User: The target is a type II toxin-antitoxin system PemK/MazF family toxin from an unclassified Tychonema, possibly just one domain of it.

Target sequence: MTLNSKRGEIWLVQLDPTRGQEIQKTRPAVIISSEMLSSIPMRIIIPVAKWQPKFQNRPFMIPIQRTEENGLDTDSVGNILQIRSVASERFVKCLG

Starting antibody Fv, numbered sequentially along each chain: VH: EVQLVESGGGLIQPGGSLRLSCAASGLTVSSVEMSWVRQAPGKGLEWVSVIYSRGRIFYADSVKGRFTISRDNSKNTLYLQMNSLRAEDTAVYYCARLGKKNHSWGQGTLVTVSS VL: DIQMTQSPSSLSASVGDRVTITCQASQDIDKYLNWYQQKPGKAPKLLIYDASSLYTGVPSRFSGSGSGTDFTFTISSLQPEDIATYYCQQDLTNSTTFGQGTRLEIK

Backbone model:
């Protein structure tokens, strides 16, 4: 399915199964780890959510501005409390 | 406003080749995802290919190995090179920007593959 | 490939009627389902994305709902200009697929 996803890209990622307060379902995420770690089929990601006023003073909600290149529909936030290492099999769709 | 104008369609025999062009204005083809979608006469829509701004490319299984999507940034034009054409490739071919914020389609160009 | 099946294949309704079209995916596609309108000889137009979000400029009589595998498209009060073929599309993967279409006519 996923072939060589790269640092800085945004993908739809299948996050289930999960436990507790972990973000669920298939959601956008930004890849923060290097693809240069060669044959290991794992990536570190930060899930992305739409920006909301309630996030503006939360230090773990990092702004991610929509651009034409990154495939986001609207200005968003990265939730660094939800940083996760995932298997490449979880990558469903490249957004940009 | 955005305009997408396809050209290059026509009648071709099985096994032949055609190159379709999509001239764009109001958007920059290298900065957005661009797709080809086709529709056989009287039938539904079938996605063919997409090229993303960073250059990632995907193809439908039915055309993989035979069709090549590309773009010429200096001409602001998207292309579809179609080789080894078959009767089932007969369709109107649309170029499209399938974005949810900004969505647009061309008028289409007809490709007929027949003996 | 994810298969998309629409029901019904065609229907006839009167101006003012509520019209409902359904779309079923062969696997869970979350909310990643779009609806299109296509008039004869014209390119498709996006109406609804992500199951229920209305595309810019689309009249509010159009709506969508559902998640997972079962999705519904509704026209709350049919207008004469709504004569068209309607398509659903899964947008979960880069290899997007469309339903076979539903032809809508006015009595």

Model: All structures and binding outcomes here are computed predictions, and none has been tested by experiment.

User: The first round pairs light-chain D30T with light-chain T93Y. What happens?

Model: Asp30, in CDR-L1, forms a salt bridge with target Arg27 and a hydrogen bond to the target Thr26 backbone. Thr93, in CDR-L3, only grazes target Val92 and Lys93. Predicted affinity is far lower, and no reliable bound arrangement emerges. Losing the charge beside Arg27 or crowding in a tyrosine could each be responsible.

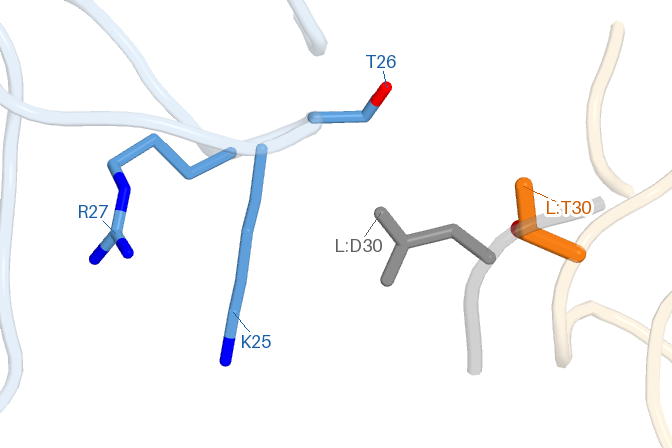
Light-chain D30T near target Lys25, Thr26 and Arg27, with the old side chain gray, the new one orange and target residues blue. The close-ups each come from a single predicted structure, whose polar contacts are dashed; the text counts only contacts that most of the models share.

User: What about light-chain Y32R? That CDR-L1 tyrosine rests against target Leu12 and Thr26 and hydrogen-bonds to the Thr26 backbone.

Model: It is predicted to diminish binding. Arginine keeps the Leu12 contact but loses Thr26 and sits near the positive target Lys93. Light-chain Asp30 and Asp91 also lose their salt bridges. This basic patch probably suits a neutral ring better than another positive charge.

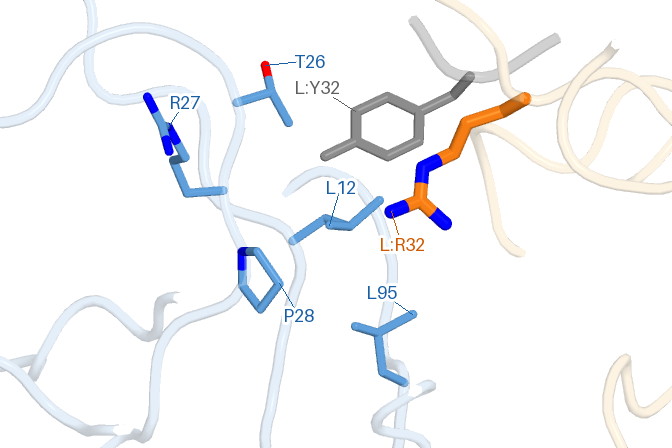
Light-chain Y32R with target Leu12, Thr26, Arg27, Pro28 and Leu95.

User: Next come heavy-chain G99R and light-chain L92V. Gly99, in CDR-H3, has no stable contact, while Leu92, in CDR-L3, lies against target Thr26 and Val92.

Model: Predicted affinity increases, and both substitutions enter the working design. Arg99 hydrogen-bonds to the backbone of target Thr67, Glu68 and Leu72 and forms salt bridges with Glu68 and Asp73, despite the like charge of target Arg66 nearby. The new valine makes only faint contact. Arginine's many hydrogen-bond donors fit this acidic loop and likely explain the gain, though the substitutions are not separated.

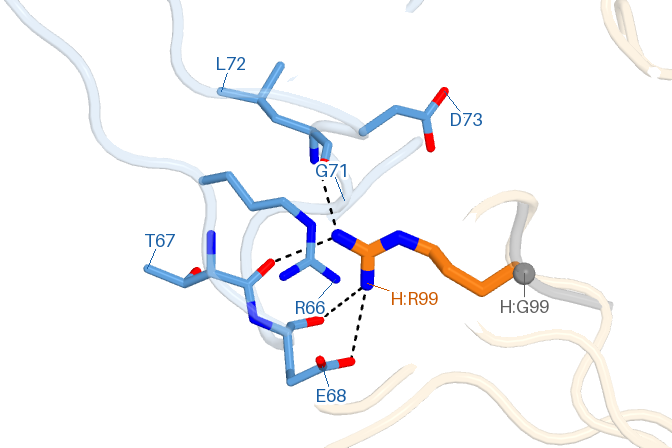
Heavy-chain G99R with target Arg66, Thr67, Glu68, Gly71, Leu72 and Asp73.

User: How do heavy-chain R56H and light-chain Y32P fare together?

Model: Arg56, in CDR-H2, pairs with target Glu9, hydrogen-bonds to the Asn4 backbone and leans on Trp11 and Cys94. Tyr32 covers target Leu12 and Thr26. The pair is computed to be highly unfavorable, leaving no trustworthy model of the complex. Histidine is shorter and mostly uncharged, and proline lacks the ring and hydroxyl of tyrosine, so two anchors may fail at once.

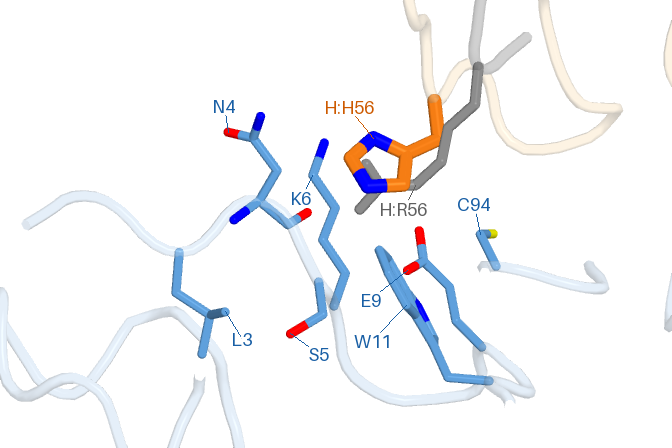
Heavy-chain R56H with target Asn4, Glu9, Trp11 and Cys94.

User: And heavy-chain R56K alone, at that same contact with target Asn4, Glu9, Trp11 and Cys94?

Model: This is predicted to boost binding, so Lys56 joins the working design. Lysine keeps all those contacts. Heavy-chain Tyr52 and Phe58 now settle against target Cys94, and light-chain Asn94 gains a backbone hydrogen bond with target Val92, although heavy-chain Arg99 loses its Glu68 salt bridge. The slimmer side chain may let its neighbors fit more closely while preserving the charge.

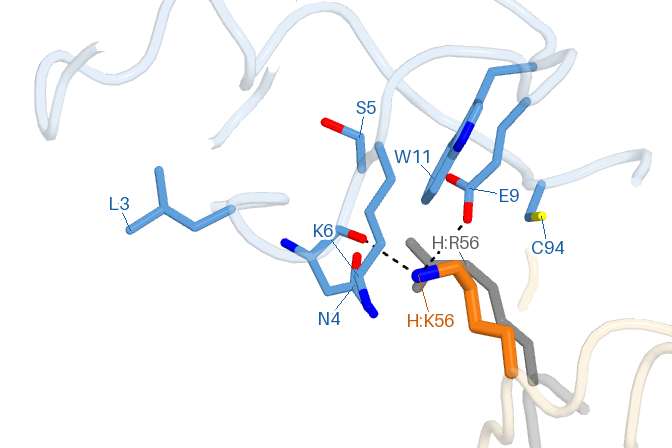
Heavy-chain R56K with target Asn4, Glu9, Trp11 and Cys94.

User: Now take heavy-chain S53K with light-chain D91V. Ser53, in CDR-H2, touches target Glu69. Asp91, in CDR-L3, holds target Lys93 through a salt bridge and a backbone hydrogen bond.

Model: Predicted affinity decreases sharply. Lys53 gains a salt bridge with Glu69, but Val91 keeps only the backbone bond, and several heavy-chain packing contacts disappear. Leaving target Lys93 without its acidic partner is a plausible cause, though Lys53 may contribute.

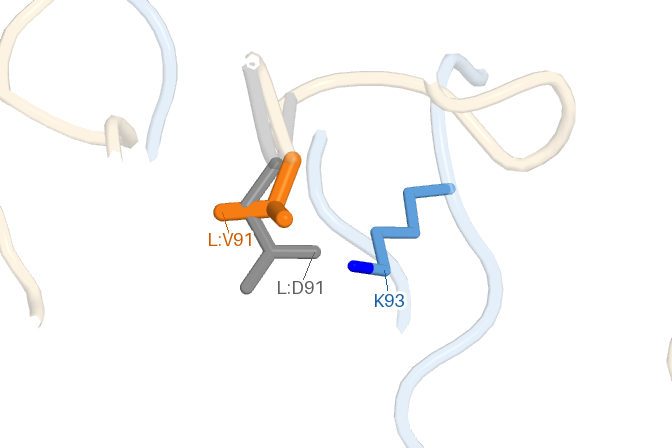
Light-chain D91V with target Lys93.

User: What do heavy-chain S31Y and V32I do in CDR-H1? Ser31 brushes target Glu68 and Glu69, and Val32 rests on Glu68.

Model: They are predicted to be damaging. Tyr31 lies against Glu69 and forms a backbone hydrogen bond with it, Ile32 still meets Glu68, and heavy-chain Phe58 leaves target Cys94. The contacts, mostly gains, do not readily explain the result.

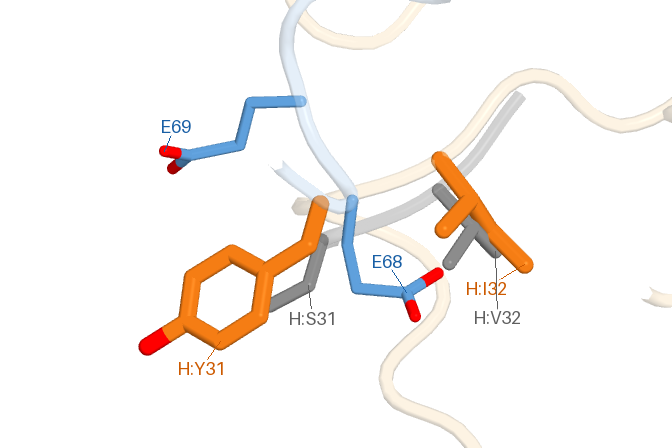
Heavy-chain S31Y and V32I with target Glu68 and Glu69.

User: Consider heavy-chain S53Y and K56V. Ser53 meets target Glu69, and Lys56 engages target Asn4, Glu9, Trp11 and Cys94.

Model: Predicted affinity is much lower. Tyr53 still touches Glu69, but Val56 hardly reaches Asn4 or Glu9, so its salt bridge, hydrogen bond and packing are gone. Position 56 probably needs length and positive charge, although the tyrosine's share is unknown.

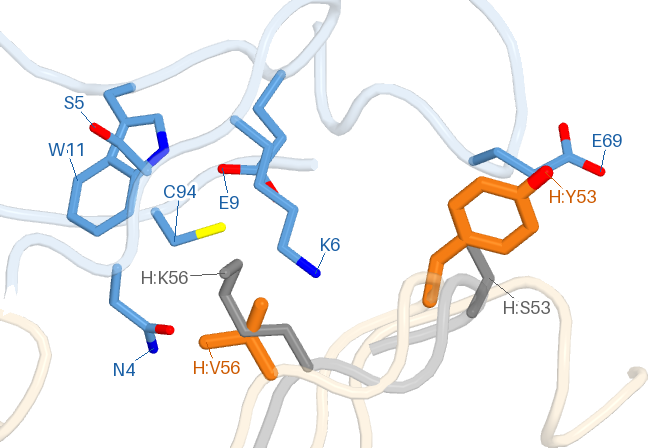
Heavy-chain K56V and S53Y with target Asn4, Glu9, Trp11, Glu69 and Cys94.

User: What about heavy-chain S31T with light-chain D30N? Ser31 skims target Glu68 and Glu69, while Asp30 binds target Thr26 and Arg27.

Model: The combination is predicted to diminish binding greatly. Thr31 is as peripheral as serine, whereas Asn30 loses both the salt bridge and the hydrogen bond. Asparagine is about the size of aspartate, which points to the missing charge. That also fits the round with D30T, though neither substitution appears alone.

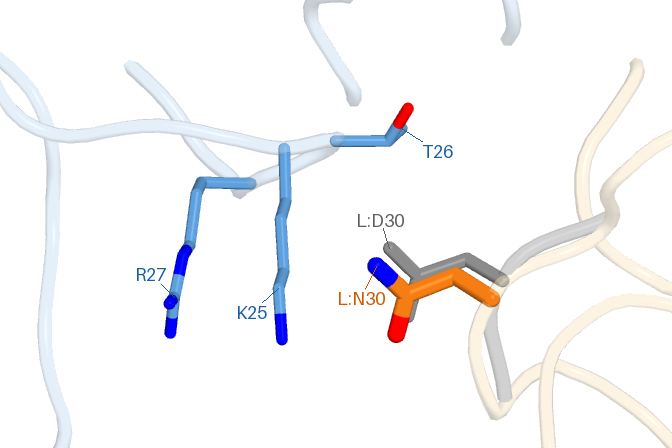
Light-chain D30N with target Lys25, Thr26 and Arg27.

User: And heavy-chain S31R by itself, replacing that faint contact with target Glu68 and Glu69?

Model: It is predicted to be tolerated, with no clear gain, so Ser31 stays. Arg31 forms a salt bridge with Glu69, while heavy-chain Arg97 loses its own with Glu68. One ion pair apparently just replaces another.

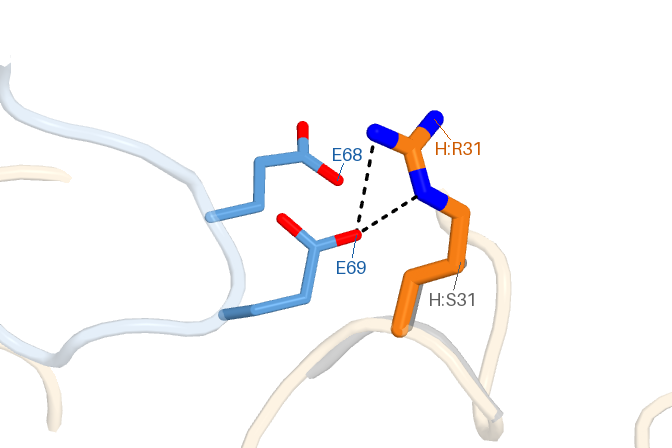
Heavy-chain S31R with target Glu68 and Glu69.

User: The next round has heavy-chain K56R and L98E. Lys56 holds target Asn4, Glu9, Trp11 and Cys94, and Leu98, in CDR-H3, has no lasting target contact.

Model: This is computed to be unfavorable. Arg56 keeps all but Trp11, yet heavy-chain Tyr52 and Phe58 lose their hold on target Cys94. Glu98 makes no steady contact either. The result agrees with the earlier preference for lysine, though an added negative charge in the loop facing the target's acids could also matter.

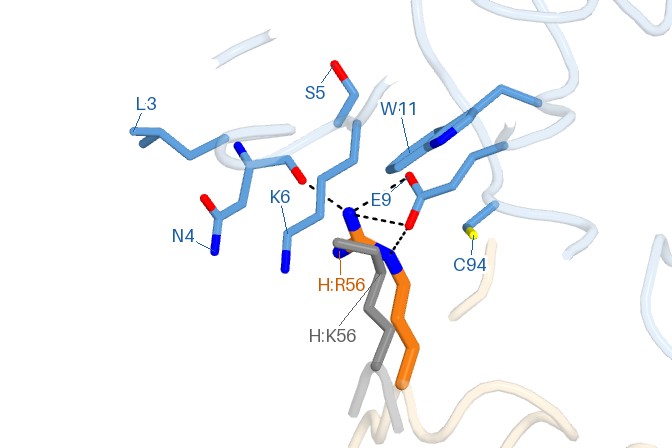
Heavy-chain K56R with target Asn4, Glu9, Trp11 and Cys94.

User: How about light-chain D91N and V92L? Asp91 pairs with target Lys93, and its neighbor only grazes target Leu12, Thr26, Val92 and Lys93.

Model: Predicted affinity is lower. Asn91 hydrogen-bonds to Lys93 but cannot form a salt bridge. Leu92 regains its packing on target Thr26 and Val92, while light-chain Asn94 loses its backbone bond to that valine. As with D91V, the lost charge is a likely cause, but the leucine cannot be excluded.

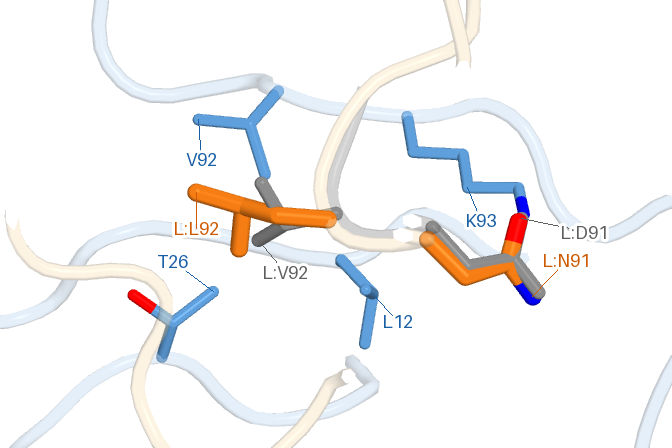
Light-chain V92L and D91N with target Leu12, Thr26, Val92 and Lys93.

User: What if heavy-chain K56R comes with heavy-chain R99P? Lys56 bridges to target Glu9, and Arg99 grips the backbone of target Thr67, Glu68 and Leu72.

Model: Predicted affinity decreases. Pro99 has no stable target contact. Arg56 retains its contacts and adds a hydrogen bond to the target Leu3 backbone, but heavy-chain Tyr52 and Phe58 again leave target Cys94. Both substitutions probably cost something, since proline has no donors to replace those of arginine.

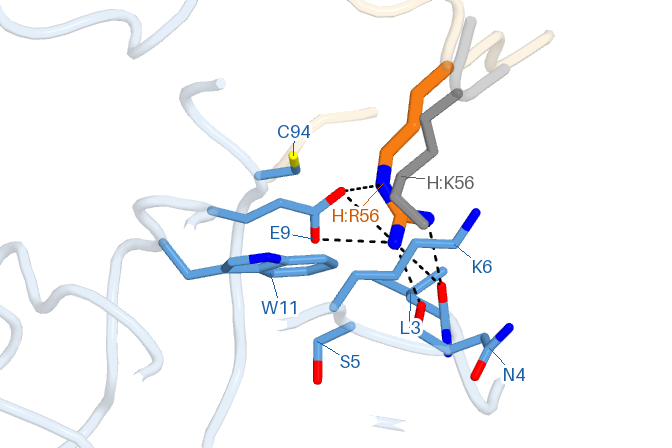
Heavy-chain K56R with target Leu3, Asn4, Glu9, Trp11 and Cys94.

User: Then there are heavy-chain E33R and S53F. Glu33, in CDR-H1, just reaches target Glu68, and Ser53 sits against target Glu69.

Model: They are predicted to be severely damaging, and the antibody has no dependable placement on the target. There are therefore no contacts to explain it. Arginine might seem suited to Glu68, but two larger side chains may overcrowd this spot.

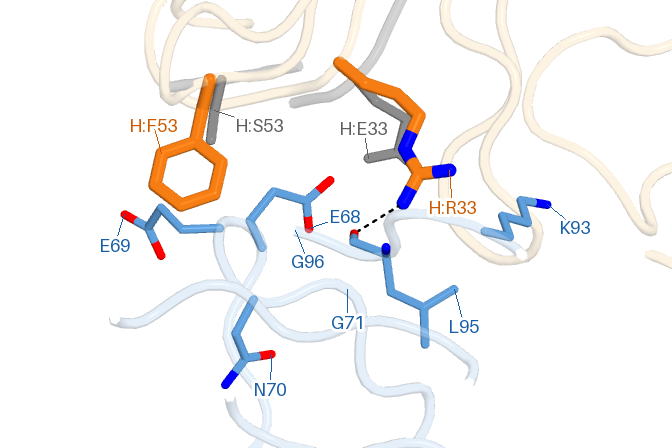
Heavy-chain E33R and S53F with target Glu68, Glu69, Lys93 and Leu95.

User: What of heavy-chain Y52H and K100N? Tyr52, in CDR-H2, hydrogen-bonds to the target Cys94 backbone and lies along Cys94, Leu95 and Gly96. Lys100, in CDR-H3, touches target Asp73.

Model: The pair is predicted to be advantageous, and both enter the working design. His52 still contacts Cys94 and Leu95 but gives up the hydrogen bond. Asn100 adds a hydrogen bond to Asp73, and heavy-chain Arg99 recovers its Glu68 salt bridge, while light-chain Asp91 loses its backbone bond to target Lys93. A short amide may meet Asp73 better than a flexible lysine, but neither substitution can be credited alone.

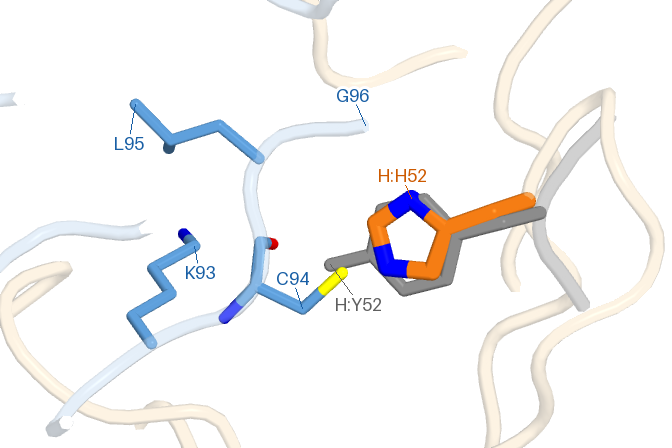
Heavy-chain Y52H with target Lys93, Cys94, Leu95 and Gly96.

User: And heavy-chain S31N, where serine lightly touches target Glu68 and Glu69?

Model: Predicted affinity is essentially unchanged, so the working design keeps serine. Asn31 is equally marginal, and new contacts from heavy-chain Ser53 to target Glu69 and heavy-chain Lys56 to target Asn4 bring no clear benefit. This position seems to contribute little.

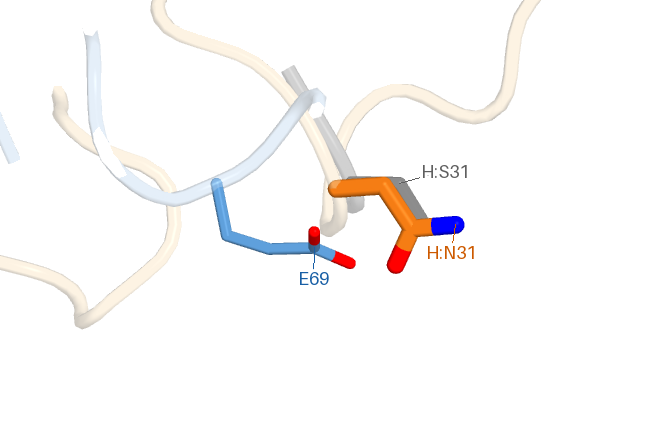
Heavy-chain S31N with target Glu69.

User: Which design is best overall?

Model: It carries heavy-chain Y52H, R56K, G99R and K100N with light-chain L92V. Its predicted affinity is far higher than at the start, and its interface is modelled with confidence.

Final sequence: VH: EVQLVESGGGLIQPGGSLRLSCAASGLTVSSVEMSWVRQAPGKGLEWVSVIHSRGKIFYADSVKGRFTISRDNSKNTLYLQMNSLRAEDTAVYYCARLRNKNHSWGQGTLVTVSS VL: DIQMTQSPSSLSASVGDRVTITCQASQDIDKYLNWYQQKPGKAPKLLIYDASSLYTGVPSRFSGSGSGTDFTFTISSLQPEDIATYYCQQDVTNSTTFGQGTRLEIK

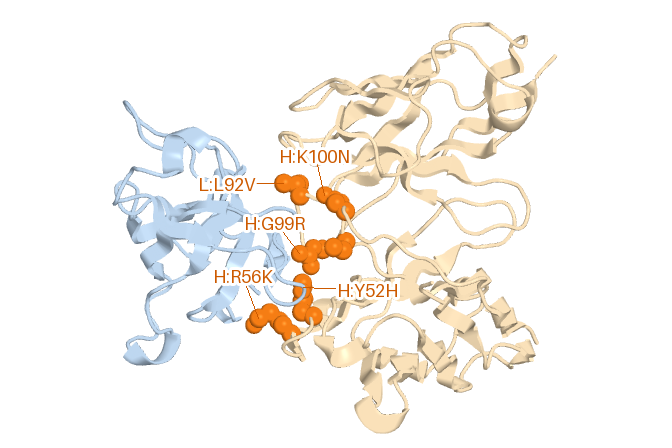
The whole final complex, with the target pale blue, the binder pale orange and side chains that differ from the start as orange spheres.

User: So what does this target want from a binder?

Model: The predictions favor matching each charged patch. On the basic side, that means light-chain Asp30 for target Arg27 and light-chain Asp91 for target Lys93, with the ring of light-chain Tyr32 over target Leu12 and Thr26. The target's acidic loop suits heavy-chain Arg97 at Glu68, Arg99 along the backbone and Asn100 at Asp73. Target Glu9 wants a long positive side chain at heavy-chain 56, preferably lysine. Beside it, heavy-chain His52 and Phe58 cover target Cys94, and light-chain Asn94 hydrogen-bonds to the same strand.

The predictions argue against neutralizing either light-chain aspartate, putting a positive charge at light-chain 32, shortening heavy-chain 56, placing proline at a contact position or enlarging heavy-chain 53, although most of this evidence comes from paired substitutions. Extra contacts from heavy-chain 31 bring no predicted gain.